Client: The target is the DUF551 domain-containing protein from Janthinobacterium, and the binder is a nanobody.
Target sequence: MSKLIEWAPVVRDTNGSYVHPDLPAIDDGDVENVKKWLQSHGLLMQMVWMKSDAPAMFDSHGDGDPCAIAAWQPAPPAGDDWFLLALHESEDGPVAWFARRAPVAQ
Starting nanobody: DVQLVESGGGSVQAGGSLRLSCAASGKTSFIYLMGWFRQAPGKEREGVAAGHRVLGTTYYADSVKGRFTVSLDNAENTVYLQMNSLKPEDTALYYCAASRSILLLTIEPEKFDYWGQGTQVTVSS

Modelled complex:
């Protein structure tokens, strides 16, 4: 039986990064691989970008503020029961991954 | 634009130890997986060990388990390879490598984006 992914306490490293401890070693070079894996386990994923969520922090980050990501508290997407999967720097800027249970299948 | 610089290579007698270091510089903020590879003359490059900077997890080739230890110093953007109980078959050019992947823990060379120039390790009988 596959390990269930559910809410876990968020413990960020010294750079402000986080990876959910129950995520497997998926090849995330294509984010669709991660989405497909989550979907096969009844989960939806959404990304929240610092540029959209906290534009002032994003501007400070672009100016070289080393604390911007660590201070960032991304808002979950609209709806209930979102939980954090990952929070990290990317080539396109800081990003948070949120998951929630998919609606009951018909 | 990431540069990786290895150091610590050299010659040692069988049974000896060496510690390799690899310092990363440049745009290192999205580098999460760092590892060590080696290539002996006439052989293909093979993975040795890797460490994940966020998860703190490590992965080793079977041939080095129990003898080699990978560790990371995230404050210094440096990965280390402690090599103990060295054997002549460990003689190779050792490379540091890094990956942008946030989830992978692997020693497959095709999954690594950045490579150092290598440092020679020679183990004599």
């Amino acid at each position: 039986m596959s390990k269930l992914i559910e809410w876990a306490p968020v413990v960020r490293d010294t750079n402000g990064s986080y990876v959910h401890p129950d995520l497997p070693a998926i090849d995330d070079g294509d984010v669709e691989n991660v989405k497909k894996w989550l979907q096969s386990h009844g989960l939806l994923m959404q990304m929240v970008w610092m540029k959209s969520d906290a534009p002032a922090m994003f501007d400070s980050h672009g100016d070289g503020d080393p604390c911007a990501i660590a201070a960032w508290q991304p808002a979950p997407p609209a709806g209930d029961d979102w939980f954090l999967l990952a929070l990290h720097e990317s080539e396109d800027g800081p990003v948070a991954w949120f998951a929630r249970r998919a609606p009951v299948a018909q | 634009d990431v540069q990786l610089v290895e150091s610590g290579g050299g010659s040692v007698q069988a049974g000896g130890s060496l510690r390799l270091s690899c310092a990363a510089s440049g745009k290192t903020s999205f580098i999460y997986l760092m590892g060590w590879f080696r290539q002996a003359p006439g052989k293909e490059r093979e993975g040795v060990a890797a460490g994940h900077r966020v998860l703190g997890t490590t992965y080793y080739a079977d041939s080095v388990k129990g003898r080699f230890t990978v560790s990371l110093d995230n404050a210094e953007n440096t990965v280390y390879l402690q090599m103990n109980s060295l054997k002549p078959e460990d003689t190779a050019l050792y490379y540091c490598a890094a990956s942008r992947s946030i989830l992978l823990l692997t020693i497959e060379p095709e999954k690594f984006d950045y490579w150092g120039q290598g440092t020679q390790v020679t183990v004599s009988s």
Residues are numbered straight along each chain. Structures and outcomes here are all computed: the rankings reflect predicted interface quality, and no experiment stands behind them. The first mutation is L104V, in CDR3. What does L104 touch, and what happens when it changes?

Consultant: L104 packs against I26 and D27 in a loop of the target. The L104V variant is expected to reduce affinity, so the parent sequence stays as it is. The model gives no reliable placement for V104, so its contacts can't be read. Valine is smaller than leucine, and it may fill this spot less well.

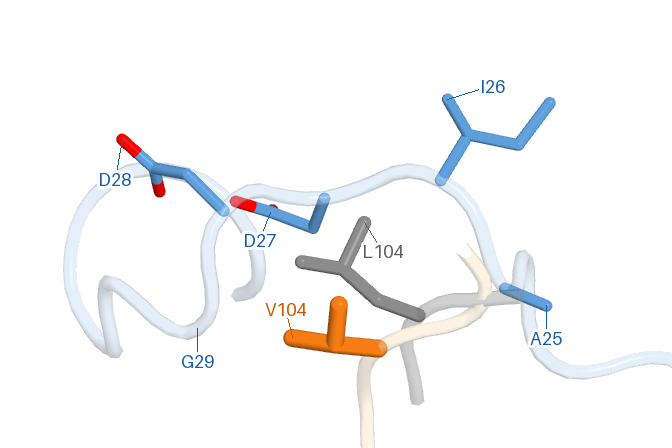
Close-up of L104V, with the old side chain in gray, the new one in orange and the target's A25, I26, D27, D28 and G29 in blue. Here and below, any dashes link polar atoms that lie close in one sampled model; the text goes by what most predictions agree on, which may be fewer bonds.

Client: Next door is L103. What if it becomes glutamine, L103Q?

Consultant: L103 packs on the target's I26, D28, V34 and W97, and its backbone hydrogen-bonds to D28. L103Q is expected to reduce affinity by a large margin, and the parent sequence is unchanged. Again the variant's pose is too uncertain to read contacts from. A likely reason is that glutamine brings a polar group to a largely greasy pocket.

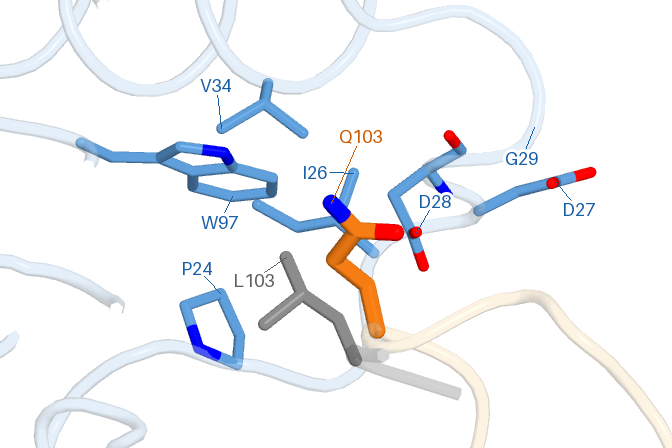
Close-up of L103Q, with the variant laid onto the earlier design's pose and the target's P24, I26, D27, D28, G29, V34 and W97 drawn.

Client: Moving to CDR2, L55 packs on the target's V19. Does L55R, which puts a charge there, help or hurt?

Consultant: It is expected to enhance affinity, and by a lot, so L55R joins the parent sequence. In the model, the R55 side chain hydrogen-bonds to the backbone of the target's L23 and P24, and the binder's K111 now also packs on D27. The longer, polar arginine probably reaches partners that leucine could not bond with.

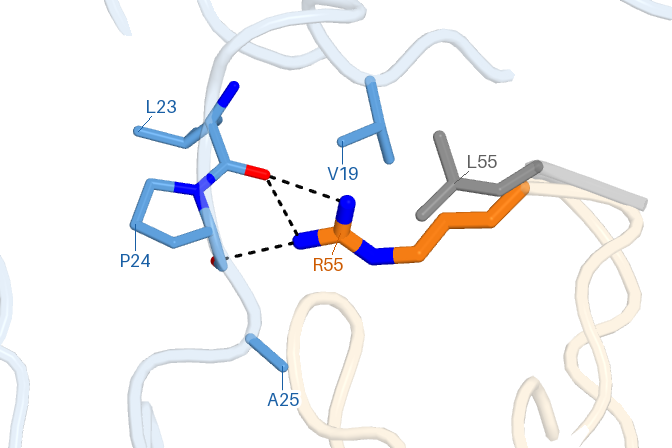
Close-up of L55R, with the target's V19, L23, P24 and A25 drawn.

Client: Would a shorter polar residue do the same job? Take R55N.

Consultant: R55 has those two backbone hydrogen bonds to lose. R55N is expected to reduce affinity, and R55 is kept. N55 makes no lasting contact with the target. Elsewhere, Y32 gains a hydrogen bond to the target's S17, but V54 no longer packs on S17 and Y18, nor L103 on V34. Asparagine is polar too, so its shorter reach is the likelier problem.

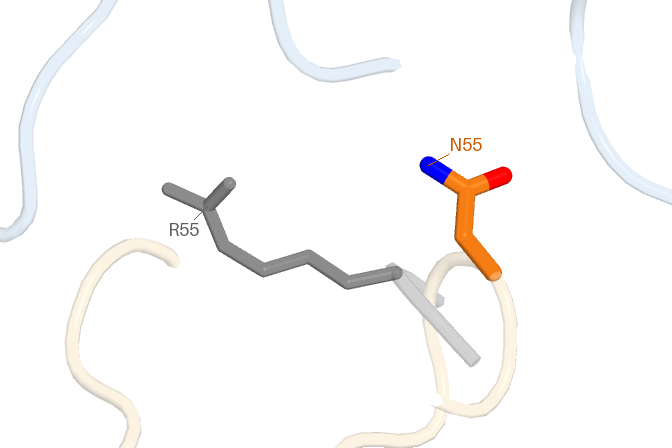
Close-up of R55N, with the old binder laid onto the new pose and no target residue near enough to be drawn.

Client: What about Y114F, late in CDR3, which removes only a hydroxyl?

Consultant: Y114 sits at the edge, with just a marginal contact to the target's E91. The mutation is expected to leave affinity about the same, and it is not carried forward. F114 has no steady contact with the target, so there was probably little here to lose.

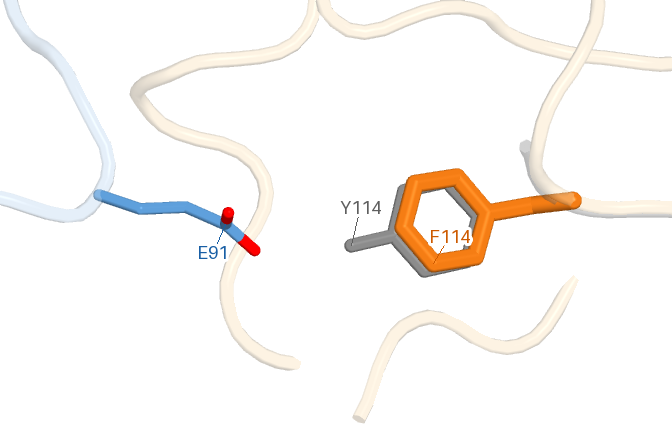
Close-up of Y114F, with the target's E91 drawn.

Client: In CDR1, Y32 packs on the target's H88 and hydrogen-bonds to the backbone of E89. Can histidine replace it, as Y32H?

Consultant: Yes, as far as the predictions go: Y32H is expected to enhance affinity, and H32 enters the parent sequence alongside R55. The listed contacts are the same as before, packing on H88 and a side-chain hydrogen bond to the backbone of E89. They show that histidine can fill tyrosine's role, but not why it ranks higher.

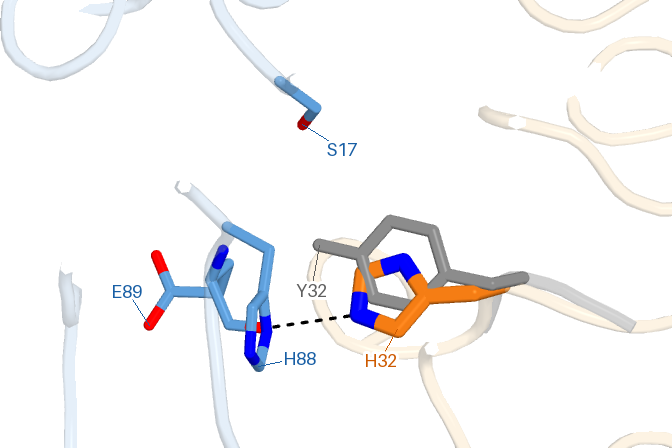
Close-up of Y32H, with the target's S17, H88 and E89 drawn.

Client: Back to L103. Does L103P keep enough of its greasy character?

Consultant: In the current parent sequence, L103 packs on L23, I26, D28, V34 and W97 of the target, with its backbone still bonded to D28. L103P is expected to reduce affinity sharply, and leucine stays. No trustworthy pose comes out for P103. Proline is nonpolar, so polarity is not the issue; its rigid ring and lack of a backbone NH may not suit this stretch of the loop.

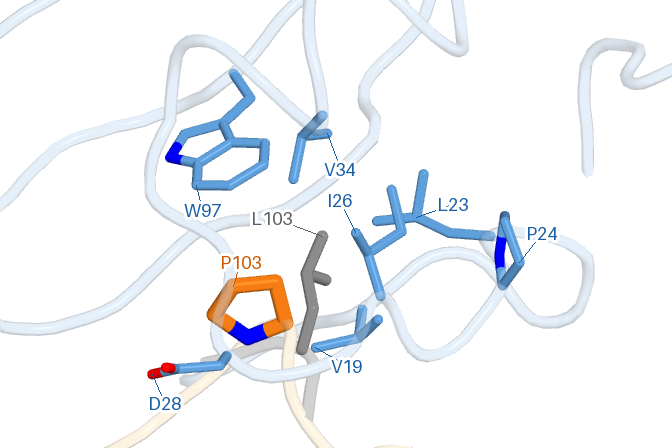
Close-up of L103P, with the target's V19, L23, P24, I26, D28, V34 and W97 drawn.

Client: S29 in CDR1 packs on the target's E89. Does S29N add anything?

Consultant: S29N is expected to leave affinity about the same, so S29 remains. N29 still packs on E89 and adds a hydrogen bond to it, while H32 stops packing on H88. The gain and the loss may offset each other, though the contacts cannot prove it.

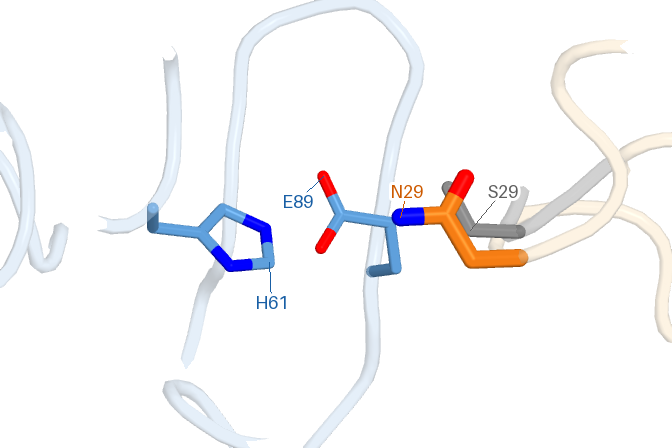
Close-up of S29N, with the target's H61 and E89 drawn.

Client: Arginine works at 55. Could it work at 103, as L103R?

Consultant: There it would replace the leucine that packs among L23, I26, V34 and W97. L103R is expected to reduce affinity severely, and the parent sequence holds. R103 has no dependable modelled pose. A long, charged side chain is probably a poor match for such nonpolar surroundings, even with the target's D28 close by.

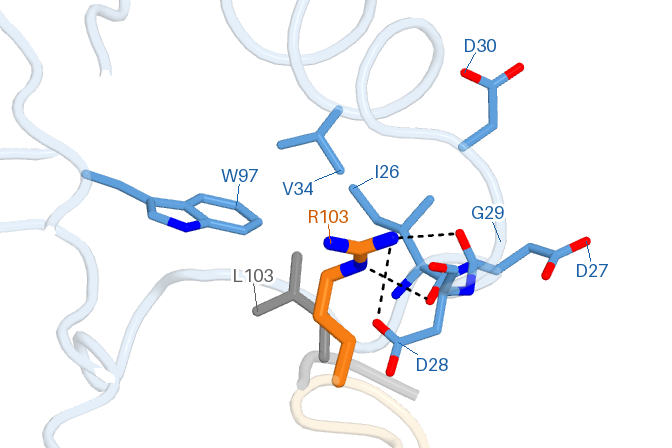
Close-up of L103R, with the target's I26, D27, D28, G29, D30, V34 and W97 drawn.

Client: R100 in CDR3 packs on the target's E91 and forms a salt bridge with it. What if an aromatic takes over, as R100Y?

Consultant: Affinity is expected to drop, and R100 is retained. Y100 still packs on E91, but tyrosine has no positive charge, so the salt bridge is gone. That loss is the likely reason. H32 also stops packing on H88, as it does in the S29N variant, which ranks level with its parent.

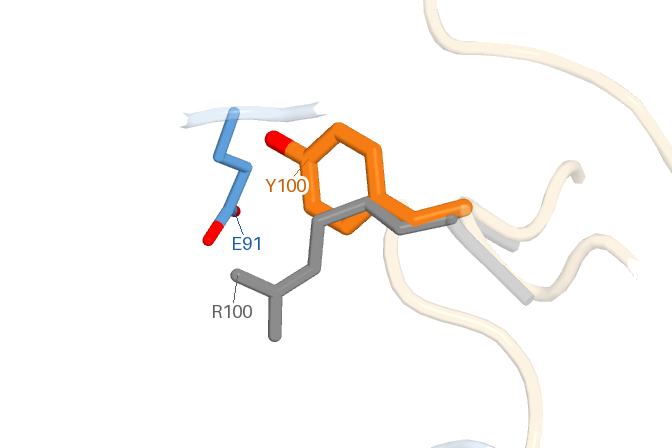
Close-up of R100Y, with the target's E91 drawn.

Client: And S29E, a negative charge in the place where asparagine was tried?

Consultant: S29 is packed against E89, itself negative. S29E is expected to reduce affinity, so serine stays. E29 still packs on E89, but now two like charges sit close together, and their repulsion is the probable cost. The packing of H32 on H88 is lost here too.

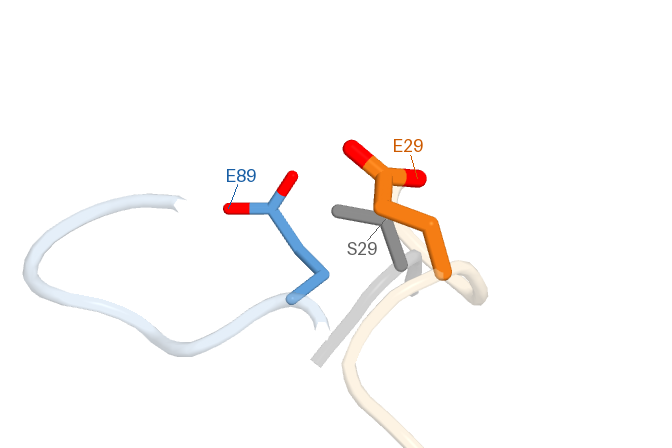
Close-up of S29E, with the target's E89 drawn.

Client: Y114F was first tried before H32 was in place. Does it behave differently now?

Consultant: Y114 still only grazes the target's E91, and Y114F is again expected to leave affinity about the same. The parent sequence keeps Y114. F114 makes no steady contact, and H32 no longer packs on H88. The hydroxyl seems to matter little in either background.

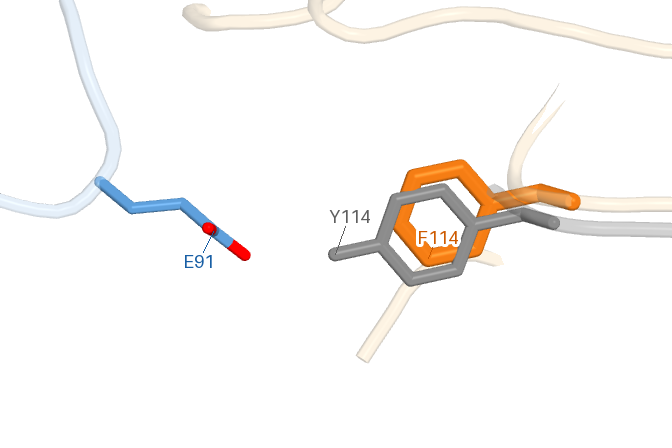
Close-up of Y114F in the parent sequence carrying R55 and H32, with the target's E91 drawn.

Client: R55 now packs on the target's V19 as well as bonding to the backbone of L23 and P24. What does R55P do?

Consultant: It is expected to reduce affinity heavily, and R55 stays. P55 has no steady contact with the target, and packing is also lost between H32 and H88 and between L103 and V34. Proline's short, nonpolar side chain cannot replace arginine's hydrogen bonds, which is probably part of the cost.

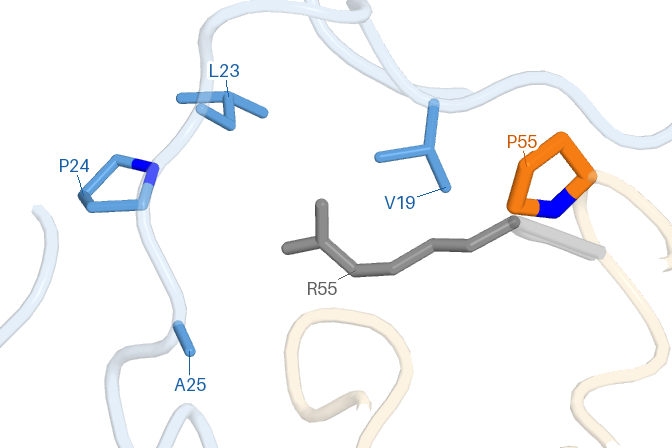
Close-up of R55P, with the target's V19, L23, P24 and A25 drawn.

Client: I102 in CDR3 packs on V19, H88 and W97 of the target, and its backbone bonds to D28. Would a bigger surface help, as in I102W?

Consultant: I102W is expected to reduce affinity, so isoleucine is kept. Yet W102 gains contacts: it also packs on D28, V34 and A86, and its side chain hydrogen-bonds to D28 and H88. Around it, H32 loses its bond to the backbone of E89, R55 trades its bond at P24 for one at H20, and L103 leaves W97. The bulky tryptophan may be displacing its neighbors.

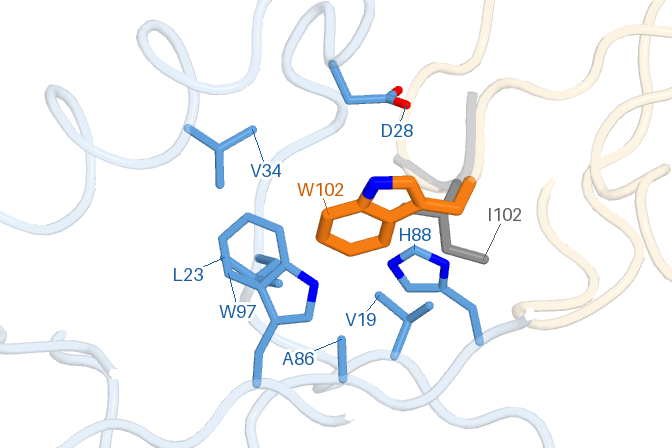
Close-up of I102W, with the target's V19, L23, D28, V34, A86, H88 and W97 drawn.

Client: Try something small at 103: L103S.

Consultant: The leucine's broad packing is at stake again. L103S is expected to reduce affinity, and L103 stays. S103 keeps the backbone bond to D28 and adds a side-chain bond to the backbone of I26, but of the old packing only L23 remains. Serine is probably too small and polar to make up the difference.

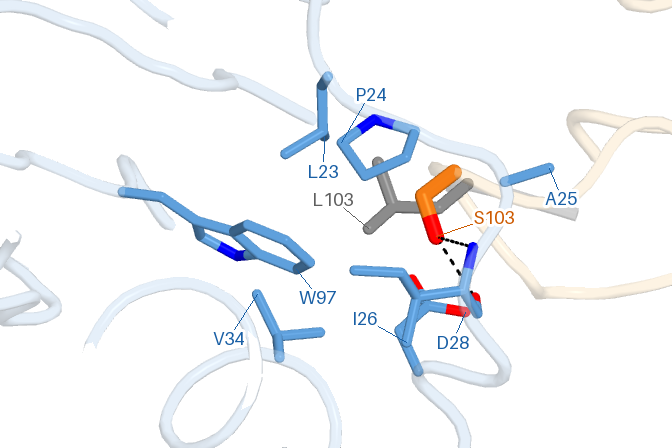
Close-up of L103S, with the target's L23, P24, A25, I26, D28, V34 and W97 drawn.

Client: Is L103N, somewhat larger but still polar, any different?

Consultant: It gives up the same leucine, and it is expected to reduce affinity by a large margin; the parent sequence stands. N103 packs on L23, A25 and D28, and its side chain bonds to the backbone of P24 and I26. Packing on I26, V34 and W97 is gone, and R55 loses its bond at P24. New hydrogen bonds apparently don't repay the lost nonpolar contact.

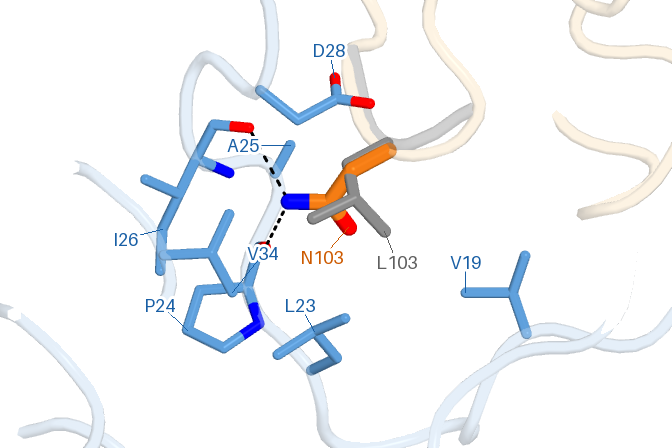
Close-up of L103N, with the target's V19, L23, P24, A25, I26, D28 and V34 drawn.

Client: Then a large nonpolar residue, L103F?

Consultant: L103F is expected to leave affinity about the same, so leucine is not replaced. F103 keeps every contact L103 had, including the backbone bond to D28, and also packs on V19 and A86, while I102 no longer packs on W97. A flat aromatic seems to suit this pocket about as well as leucine.

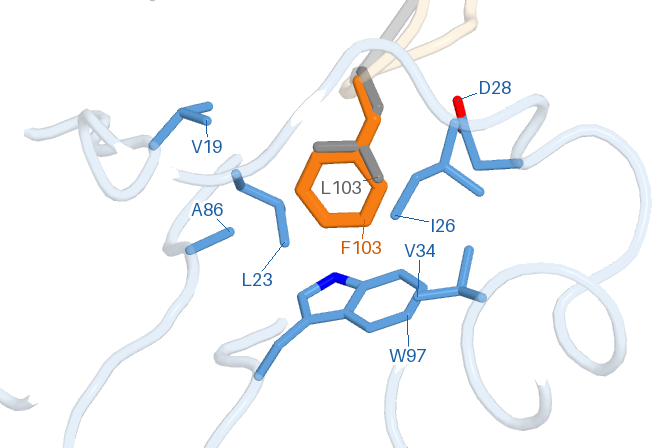
Close-up of L103F, with the target's V19, L23, I26, D28, V34, A86 and W97 drawn.

Client: And L104S, next to it?

Consultant: L104 still packs on the target's I26 and D27. L104S is expected to reduce affinity, and L104 is kept. S104 has only faint contact with A25, I26, D27 and D28. Serine is smaller and more polar than leucine, so lost packing is the likely reason.

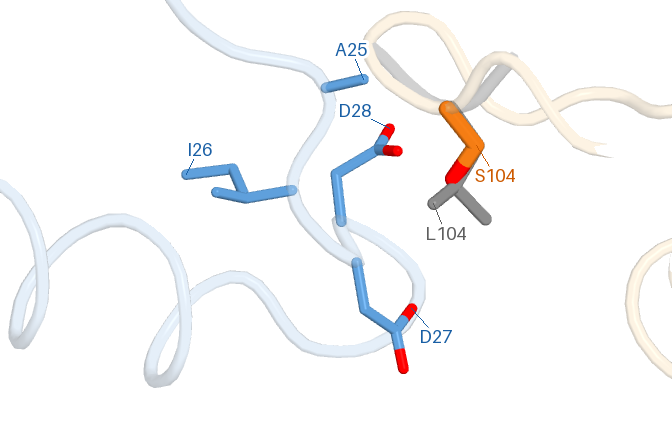
Close-up of L104S, with the target's A25, I26, D27 and D28 drawn.

Client: Which design comes out best, and what does this target want from a binder?

Consultant: The best is the parent sequence carrying L55R/Y32H, expected to have far higher affinity than the start, though its modelled interface earns only moderate confidence.
Final nanobody: DVQLVESGGGSVQAGGSLRLSCAASGKTSFIHLMGWFRQAPGKEREGVAAGHRVRGTTYYADSVKGRFTVSLDNAENTVYLQMNSLKPEDTALYYCAASRSILLLTIEPEKFDYWGQGTQVTVSS

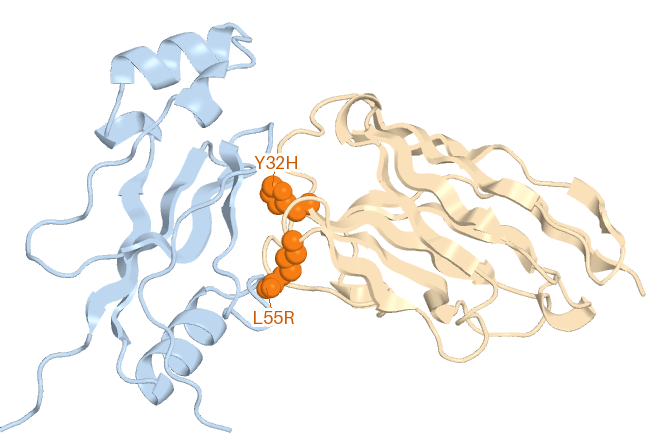
The whole final complex, with the target in pale blue, the binder in pale orange and the side chains that differ from the start, R55 and H32, as orange spheres.

The predictions favor a nonpolar core in CDR3. Position 103 wants a large nonpolar side chain, leucine or phenylalanine, against the target's I26, V34 and W97; polar, charged and proline replacements all rank lower. Position 104 favors leucine over the smaller valine and serine, and 102 favors isoleucine over tryptophan, so extra contacts alone are no guide.

Around that core, polarity and charge pay when they meet a partner. Position 55 favors arginine, which reaches the backbone of L23 and P24, where leucine, asparagine and proline do not. Position 100 favors a positive charge facing E91. Position 29 tolerates serine or asparagine, but a negative charge beside E89 is best avoided. Histidine is preferred to tyrosine at 32, for reasons the contacts leave open, and 114 looks free to be tyrosine or phenylalanine. F30, V54, S101 and K111 also touch the target, but no mutation tests them, so their importance remains unknown.